The starting design was a 123-residue nanobody (VHH) that sat against a helical surface of 30S ribosomal protein S15 from the Bacillus cereus group, mainly through its CDR1 and CDR2 loops.

Target sequence, possibly a single domain of the protein: MGFRNRILPHHEQEANQLLHLLNYSVKKQVLSLQVKNREEYMKWLAKGIVARKQLLDLFKSKKEYDSFIKIRKDMKTNSLFKTEE

Starting nanobody: QLQLQESGPGLVKPSETLSLTCTVSGGSLFSFDYDNSWIRQPPGKGLEWIGHIYAIVWTKYNPSLENRVTISVDTSKNQFSLKLSSVTAADTAVYYCARHDDGDTDRLAFDYRGQGTLVTVSS

Predicted complex (target, then binder):
């Protein structure tokens, strides 16, 4: 399943930036371990955790929107049955 | 060469919202290694950090101003903006946009700064 299919269109720029930040933070964590810089490692670990949580929140927004659309579609289907009146 | 340039009205009425834009040229707004900041200097006083935006997604504000400040970005124009609401004469200052190392505890030790723009709050 593609990354875009899990994101609302108007969130796409933010989601891409969060994904890039997450990837960058992992690279910086690896570098920080190689040079044994604990403070830098913890900084990038924290940025990665926050970026990941925010990205998951954007996925949740998409799921909630899709659920709302399905409910509205089901209500229209019920309304079509009533037009027989 | 990276350049920062402030723009916006030089005169704002009390109780209204001060709005400024910083245009970044010669480089990208999207750096993960730097913060993009707003700073001000009231007449005859020192520099005061207002806040910054990191990677277009994260903002942090001076606690003394945070209930009145918003920093936002327009990525299509490579710009970031300041809005300061409910201004008074105490908000009269030269306003600067700046860029400095991410996580630097001295938020006034910037690598790049605009020329500054005077905003006067007056009836």
């Amino acid at each position: 399943m593609g990354f875009r299919n899990r994101i609302l269109p108007h969130h796409e720029q933010e989601a891409n930036q969060l994904l890039h930040l997450l990837n960058y933070s992992v690279k910086k964590q690896v570098l920080s371990l190689q040079v044994k810089n604990r403070e830098e490692y913890m900084k990038w670990l924290a940025k990665g955790i926050v970026a990941r949580k925010q990205l998951l929140d954007l996925f949740k927004s998409k799921k909630e929107y899709d659920s709302f659309i399905k409910i509205r579609k089901d209500m229209k289907t019920n309304s079509l049955f009533k037009t027989e009146e | 060469q990276l350049q920062l340039q402030e723009s916006g009205p030089g005169l704002v009425k009390p109780s209204e919202t001060l709005s400024l834009t910083c245009t970044v040229s010669g480089g990208s707004l999207f750096s993960f290694d730097y913060d993009n900041s707003w700073i001000r200097q009231p007449p005859g006083k020192g520099l005061e950090w207002i806040g910054h935006i990191y990677a277009i997604v994260w903002t942090k504000y001076n606690p003394s101003l945070e209930n009145r400040v918003t920093i936002s970005v327009d990525t299509s124009k490579n710009q970031f903006s300041l809005k300061l609401s409910s201004v008074t004469a105490a908000d009269t200052a030269v306003y600067y946009c700046a860029r400095h190392d991410d996580g630097d505890t001295d938020r006034l030790a910037f690598d790049y700064r605009g020329q500054g723009t005077l905003v006067t709050v007056s009836s």

Residues are numbered sequentially along each chain, not by an antibody scheme. The binder's F32, Y54 and W58 gathered around target L21, while its D102, in CDR3, formed salt bridges with target K43 and K47. All structures were computational predictions, and all outcomes were calculated from their interfaces rather than measured. Each candidate was made by mutating the template, the best nanobody up to that point, and was compared with it.

The first candidate was D35Y+V57T. D35, in CDR1, had no steady partner, and V57, in CDR2, rested on target L18. The candidate ranked better and became the template. Y35 lay against target K47 and binder D33 gained a salt bridge to target K28, though T57 made no lasting contact and binder D102 lost its bridge to K47. The new ring may have helped by covering the lysine's hydrocarbon stem, but neither mutation was tested alone here.

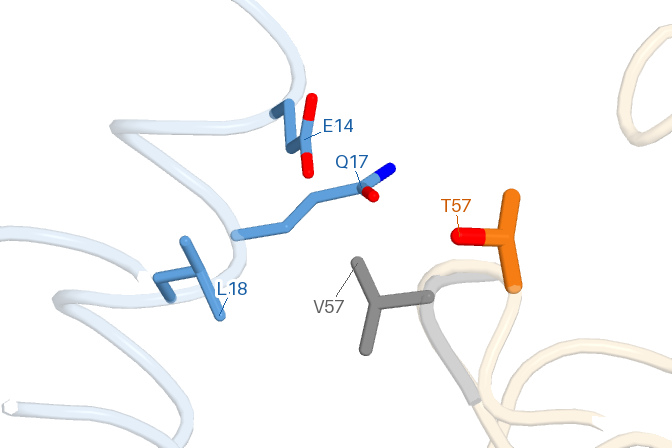
V57T beside target E14, Q17 and L18, with the old side chain gray, the new one orange and target residues blue. Only one of the repeated predictions is pictured each time, with dashes for its possible hydrogen bonds; only those that persist from model to model count as bonds in the text.

D33E+W58L altered both loops. D33 had hydrogen-bonded to target Y24 and paired with K28, while W58 had covered target L21, V50 and A51 and hydrogen-bonded to Q54. Computed binding went down. No reliable pose emerged, so the effects of the longer acid and the missing ring could not be separated.

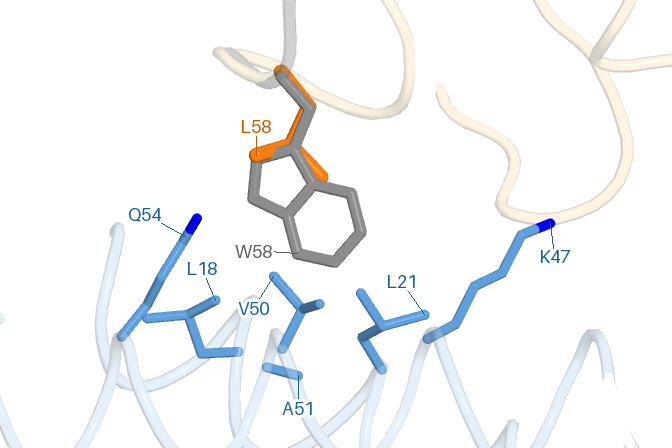
W58L laid onto the template's pose, with target L18, L21, K47, V50, A51 and Q54.

Y54D+I56R put charges into CDR2, where Y54 had touched target L21 and K47, and I56 target Q17. This candidate ranked far worse and could not be placed with confidence. Either charge may have been costly to strip of water at a partly nonpolar surface.

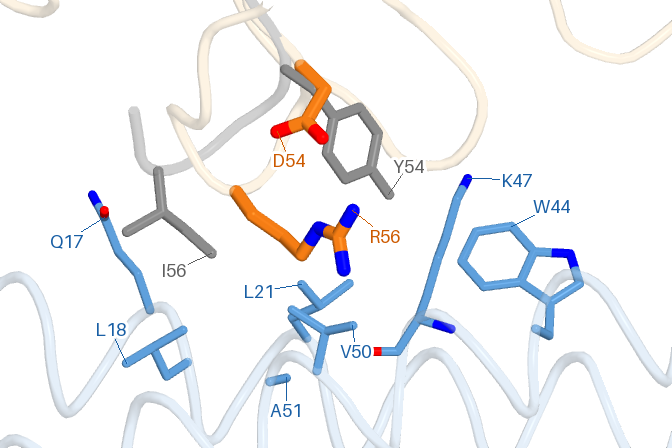
Y54D+I56R laid onto the template's pose, with target Q17, L18, L21, W44, K47, V50 and A51.

In I56P+W58L, proline replaced the isoleucine on target Q17, and leucine replaced the tryptophan reaching from target L21 to Q54. Predicted affinity decreased, and the binding geometry was uncertain. Proline may have constrained CDR2 awkwardly, and leucine offered less surface to bury.

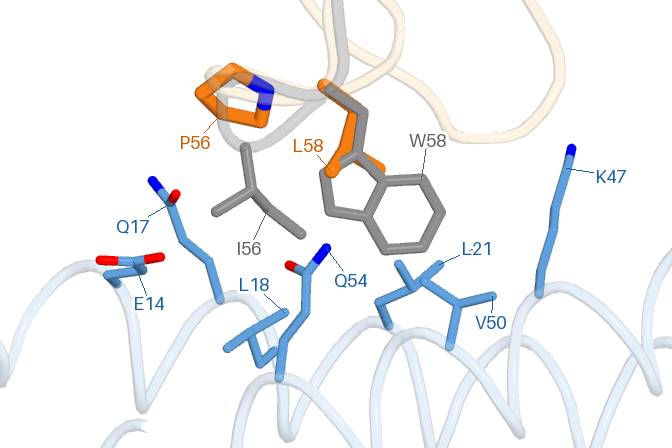
I56P+W58L laid onto the template's pose, with target E14, Q17, L18, L21, K47, V50 and Q54.

Y54W enlarged the ring lying against target L21 and K47. The candidate was predicted to bind more weakly. W54 kept those partners and reached target V50, but binder W58 left L21 and binder D33 lost its salt bridge. The bulkier ring probably displaced its neighbours, at a cost that new hydrogen bonds to target Q54 did not repay.

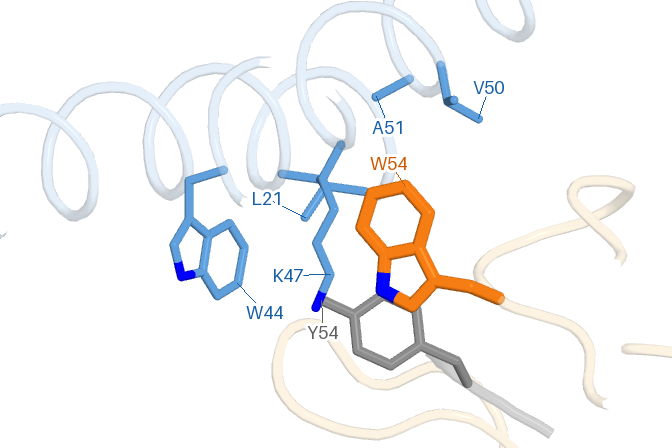
Y54W with target L21, W44, K47, V50 and A51.

F32L changed the CDR1 residue nestled among target H20, L21 and Y24. Computed binding went down sharply, and no dependable pose was found. Leucine is also hydrophobic, so this site seemed to need the size or flat face of a ring beside the target's histidine and tyrosine.

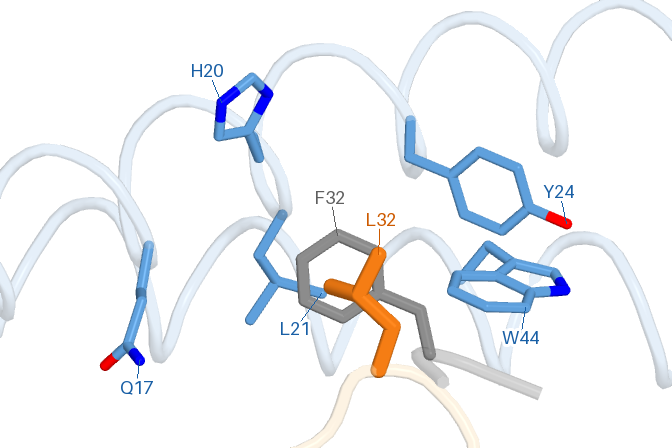
F32L with target Q17, H20, L21, Y24 and W44.

D33E, now alone, lengthened the acid that engaged target Y24 and K28. It ranked far worse, with no trustworthy placement. Since the charge was unchanged, aspartate's shorter reach probably mattered. The drop was larger than for D33E+W58L, a reminder that effects need not add up.

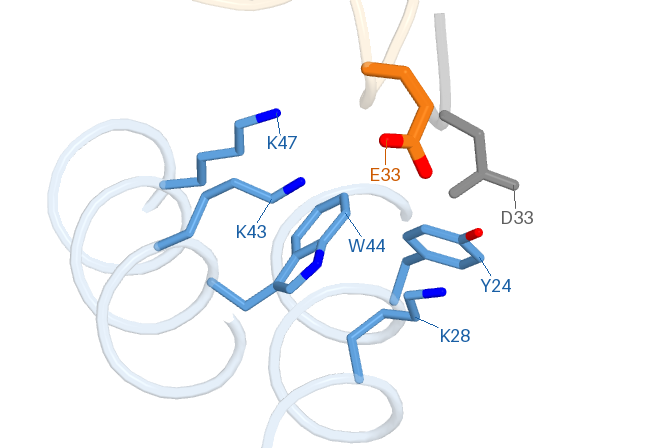
D33E with target Y24, K28, K43, W44 and K47.

W58L by itself removed the indole ring from target L21, V50, A51 and Q54. Predicted affinity decreased. In the new pose L58 touched target E14 and L18 instead. Leucine likely could not span the same surface, and its side chain had no hydrogen bond to offer Q54.

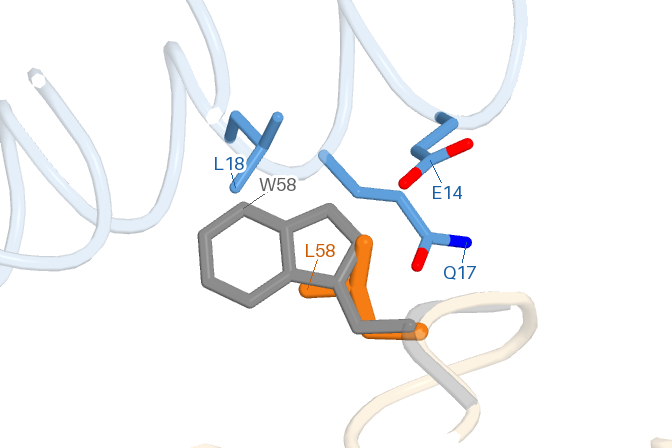
W58L with the old binder laid onto the new pose, beside target E14, Q17 and L18.

Y54D+W58T put small polar residues in place of the CDR2 aromatics that shared target L21. The candidate was predicted to bind much more weakly. Its pose was unresolved, but a loss of nonpolar cover around that leucine would fit the result.

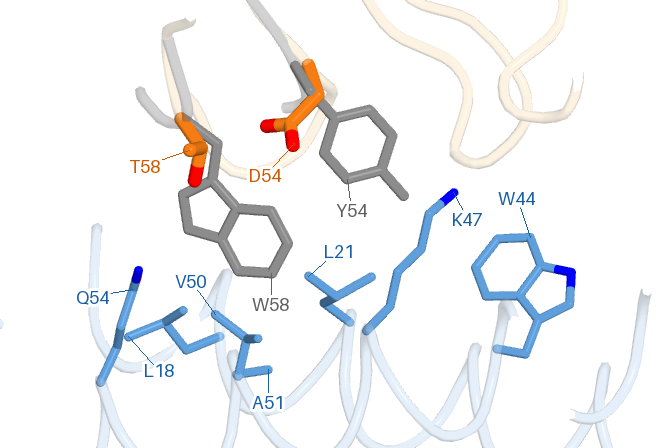
Y54D+W58T laid onto the template's pose, with target L18, L21, W44, K47, V50, A51 and Q54.

F30K replaced a CDR1 phenylalanine that only grazed target Q17. Computed binding went up, and this became the template. K30 had no steady partner, but binder T57 and the backbone of A55 now hydrogen-bonded to target Q17, as did binder Y35 to target K47. Meanwhile W58 shifted from target V50 and A51 toward E14. The benefit was probably indirect, arising from how the loops settled.

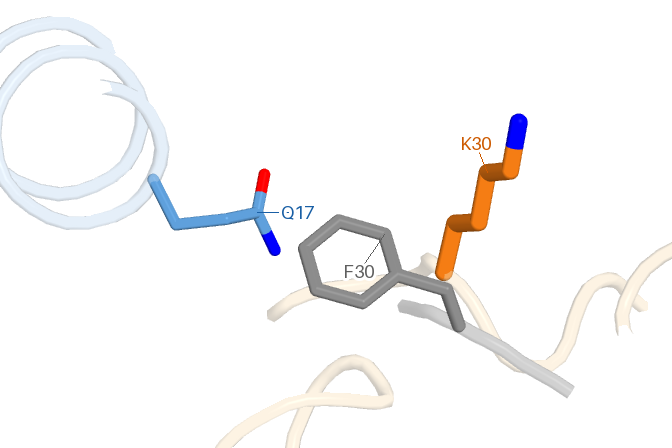
F30K with target Q17.

Y54F+W58L took the hydroxyl off the tyrosine on target L21 and shrank the tryptophan, which by then contacted target E14, Q17, L18 and L21. The pair ranked far worse. F54 met target L21, W44 and K47, and L58 met L21, V50 and Q54, but the hydrogen bonds from binder positions 57 and 58 vanished, along with the D33 salt bridge. Those polar losses may explain the drop, though neither mutation was isolated on this template.

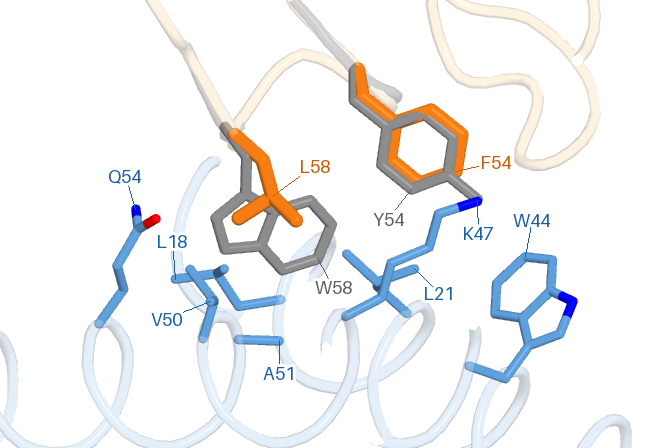
Y54F+W58L with the old binder laid onto the new pose, beside target L18, L21, W44, K47, V50, A51 and Q54.

Y54D alone exchanged the ring on target L21 for a short acid. Predicted affinity decreased steeply, and the complex had no convincing arrangement. Even with target K47 nearby, a negative charge was apparently a poor substitute for aromatic packing.

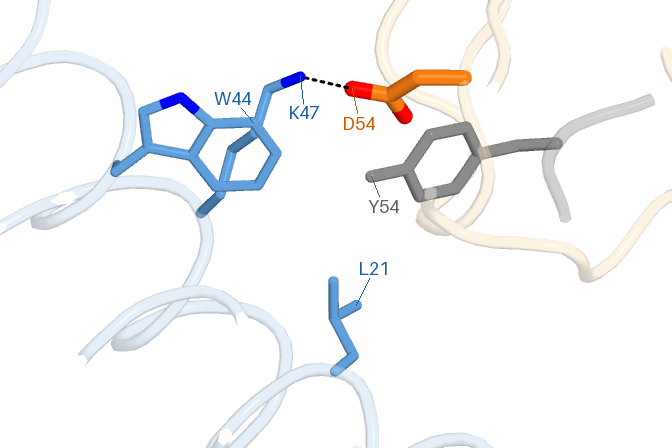
Y54D with target L21, W44 and K47.

T57S+W58K changed adjacent CDR2 residues. T57 had hydrogen-bonded to target Q17, and W58 to target E14 while lying over L18 and L21. Computed binding went far down, leaving the pose in doubt. A flexible, charged lysine plausibly suited those leucines badly, although serine's share was unknown.

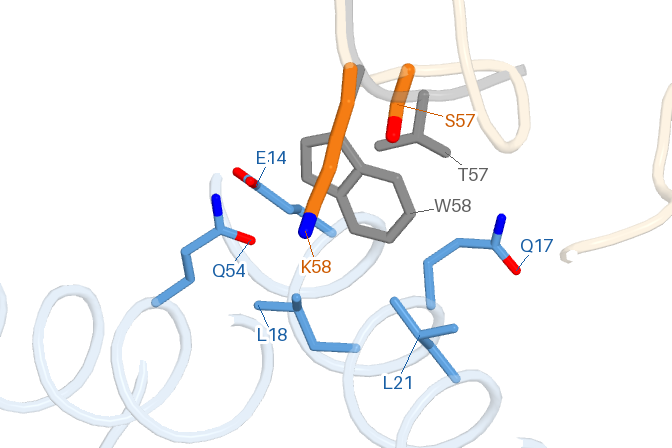
T57S+W58K laid onto the template's pose, with target E14, Q17, L18, L21 and Q54.

T57V restored the starting valine in place of the threonine bonded to target Q17. This candidate was predicted to bind more tightly and was carried forward. V57 pressed against target Q17 and L18, and binder K30 and F32 also closed onto Q17, although the D33 salt bridge was lost. A methyl probably suited the neighbouring leucine better than a hydroxyl did. That hinted that D35Y had driven the first candidate's gain, albeit in a different background.

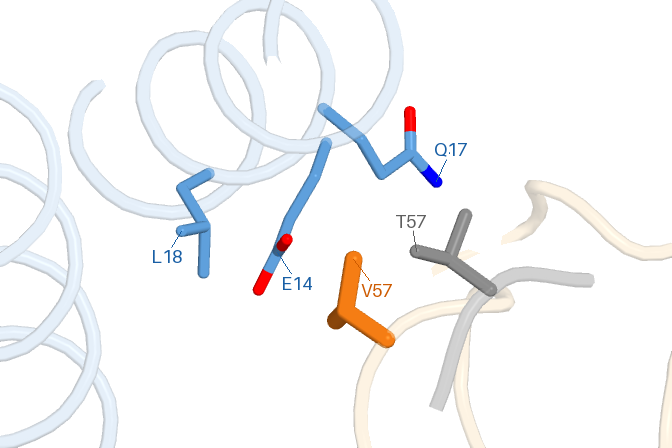
T57V with target E14, Q17 and L18.

F32L+Y54R replaced a ring in each loop. F32 had touched target Q17, H20, L21 and Y24, and Y54 had engaged target L21 and K47. The candidate ranked far worse and gave no credible pose. F32L had already been damaging alone, and arginine may have added repulsion from K47.

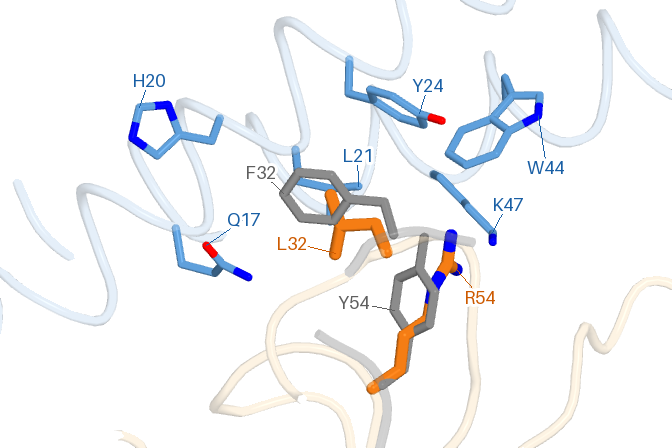
F32L+Y54R laid onto the template's pose, with target Q17, H20, L21, Y24, W44 and K47.

N36W+H100R mutated residues in CDR1 and CDR3 that had no consistent contact with the target. Predicted affinity increased, and both mutations entered the template. Neither new side chain held onto the target either. Binder D102 came near the like-charged target E40, and binder D33 lost its packing against target Y24, so the contacts did not explain the gain.

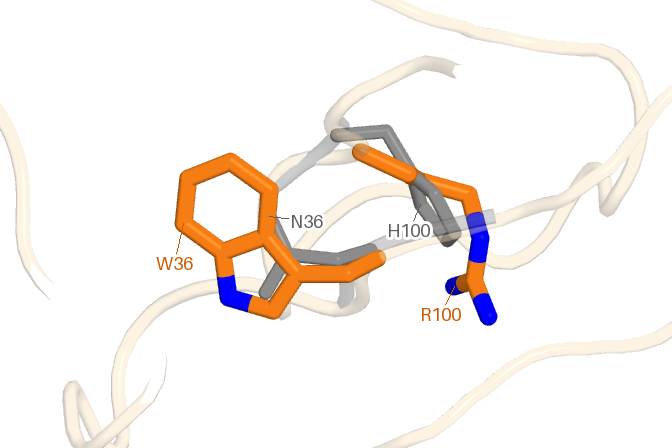
N36W+H100R, with no target residue close enough to draw.

A55V+V57H added bulk to CDR2, where the A55 backbone had hydrogen-bonded to target Q17 and V57 had sat against target E14, Q17 and L18. Computed binding went down. V55 merely brushed Q17, H57 found no stable partner, and binder K30 and F32 let go of Q17. This stretch may have had little room for larger side chains.

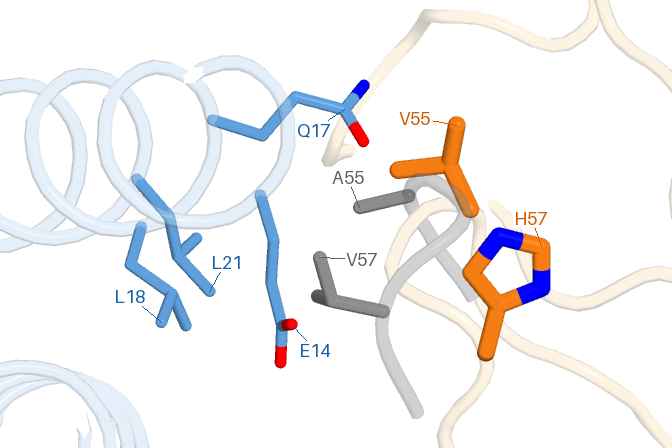
A55V+V57H with target E14, Q17, L18 and L21.

A55G removed the methyl from the residue whose backbone bonded to target Q17. It ranked worse. G55 kept that bond and binder D33 regained its bridge to target K28, but binder K30 and F32 again lost Q17. Glycine's flexibility may have loosened the arrangement of the loops.

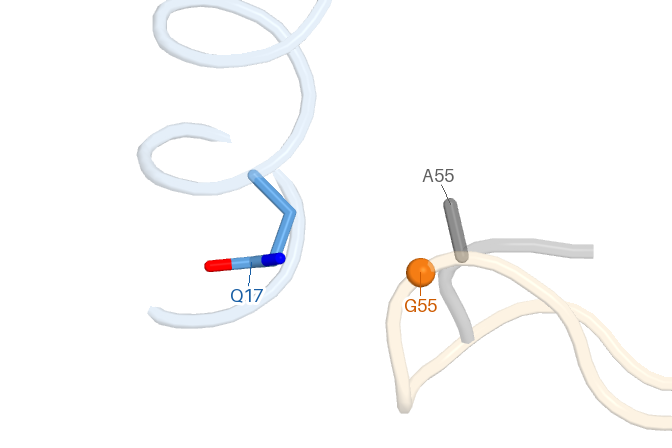
A55G with target Q17.

The best design overall was the template that carried F30K+D35Y+N36W+H100R, with valine back at position 57. It ranked far better than the start, and its interface was predicted with confidence.

Final nanobody: QLQLQESGPGLVKPSETLSLTCTVSGGSLKSFDYYWSWIRQPPGKGLEWIGHIYAIVWTKYNPSLENRVTISVDTSKNQFSLKLSSVTAADTAVYYCARRDDGDTDRLAFDYRGQGTLVTVSS

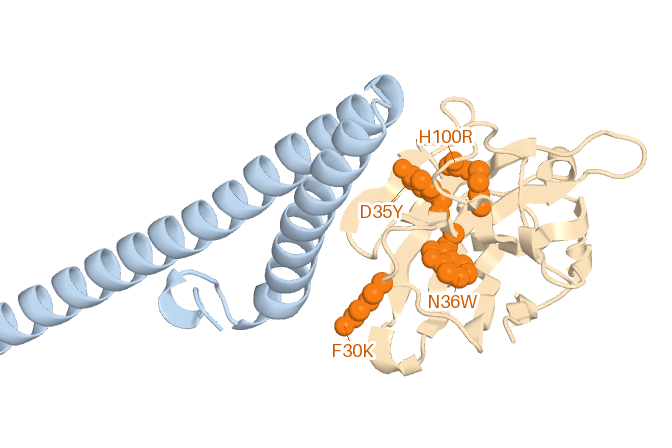
The whole final complex, with the target pale blue, the binder pale orange and side chains that differ from the start as orange spheres.

For this target, the predictions favored a binder that surrounded target L21 with aromatic rings: F32 toward target H20 and Y24, Y54 toward target K47, and W58 across to target V50, A51 and Q54. Polar contacts bordered that core. Binder D33 hydrogen-bonded to target Y24, the tyrosines at 35 and 54 bonded to target K47, and binder D102 paired with target K43 and K47. Target Q17 was held by the binder's backbone at 30 and 55 and flanked by its nonpolar I56 and V57. Lysine was preferred to phenylalanine at 30, alanine to glycine at 55, and valine to threonine at 57. Binder W36 and R100 were favored as a pair, for reasons that remained unclear.

The changes to avoid, by these predictions, were shrinking or charging the core aromatics, enlarging Y54 to tryptophan, lengthening D33, and adding bulk at 55 and 57 together. Even swaps that looked conservative lowered computed binding, which suggested that this surface needed the right side-chain shape as much as the right chemistry.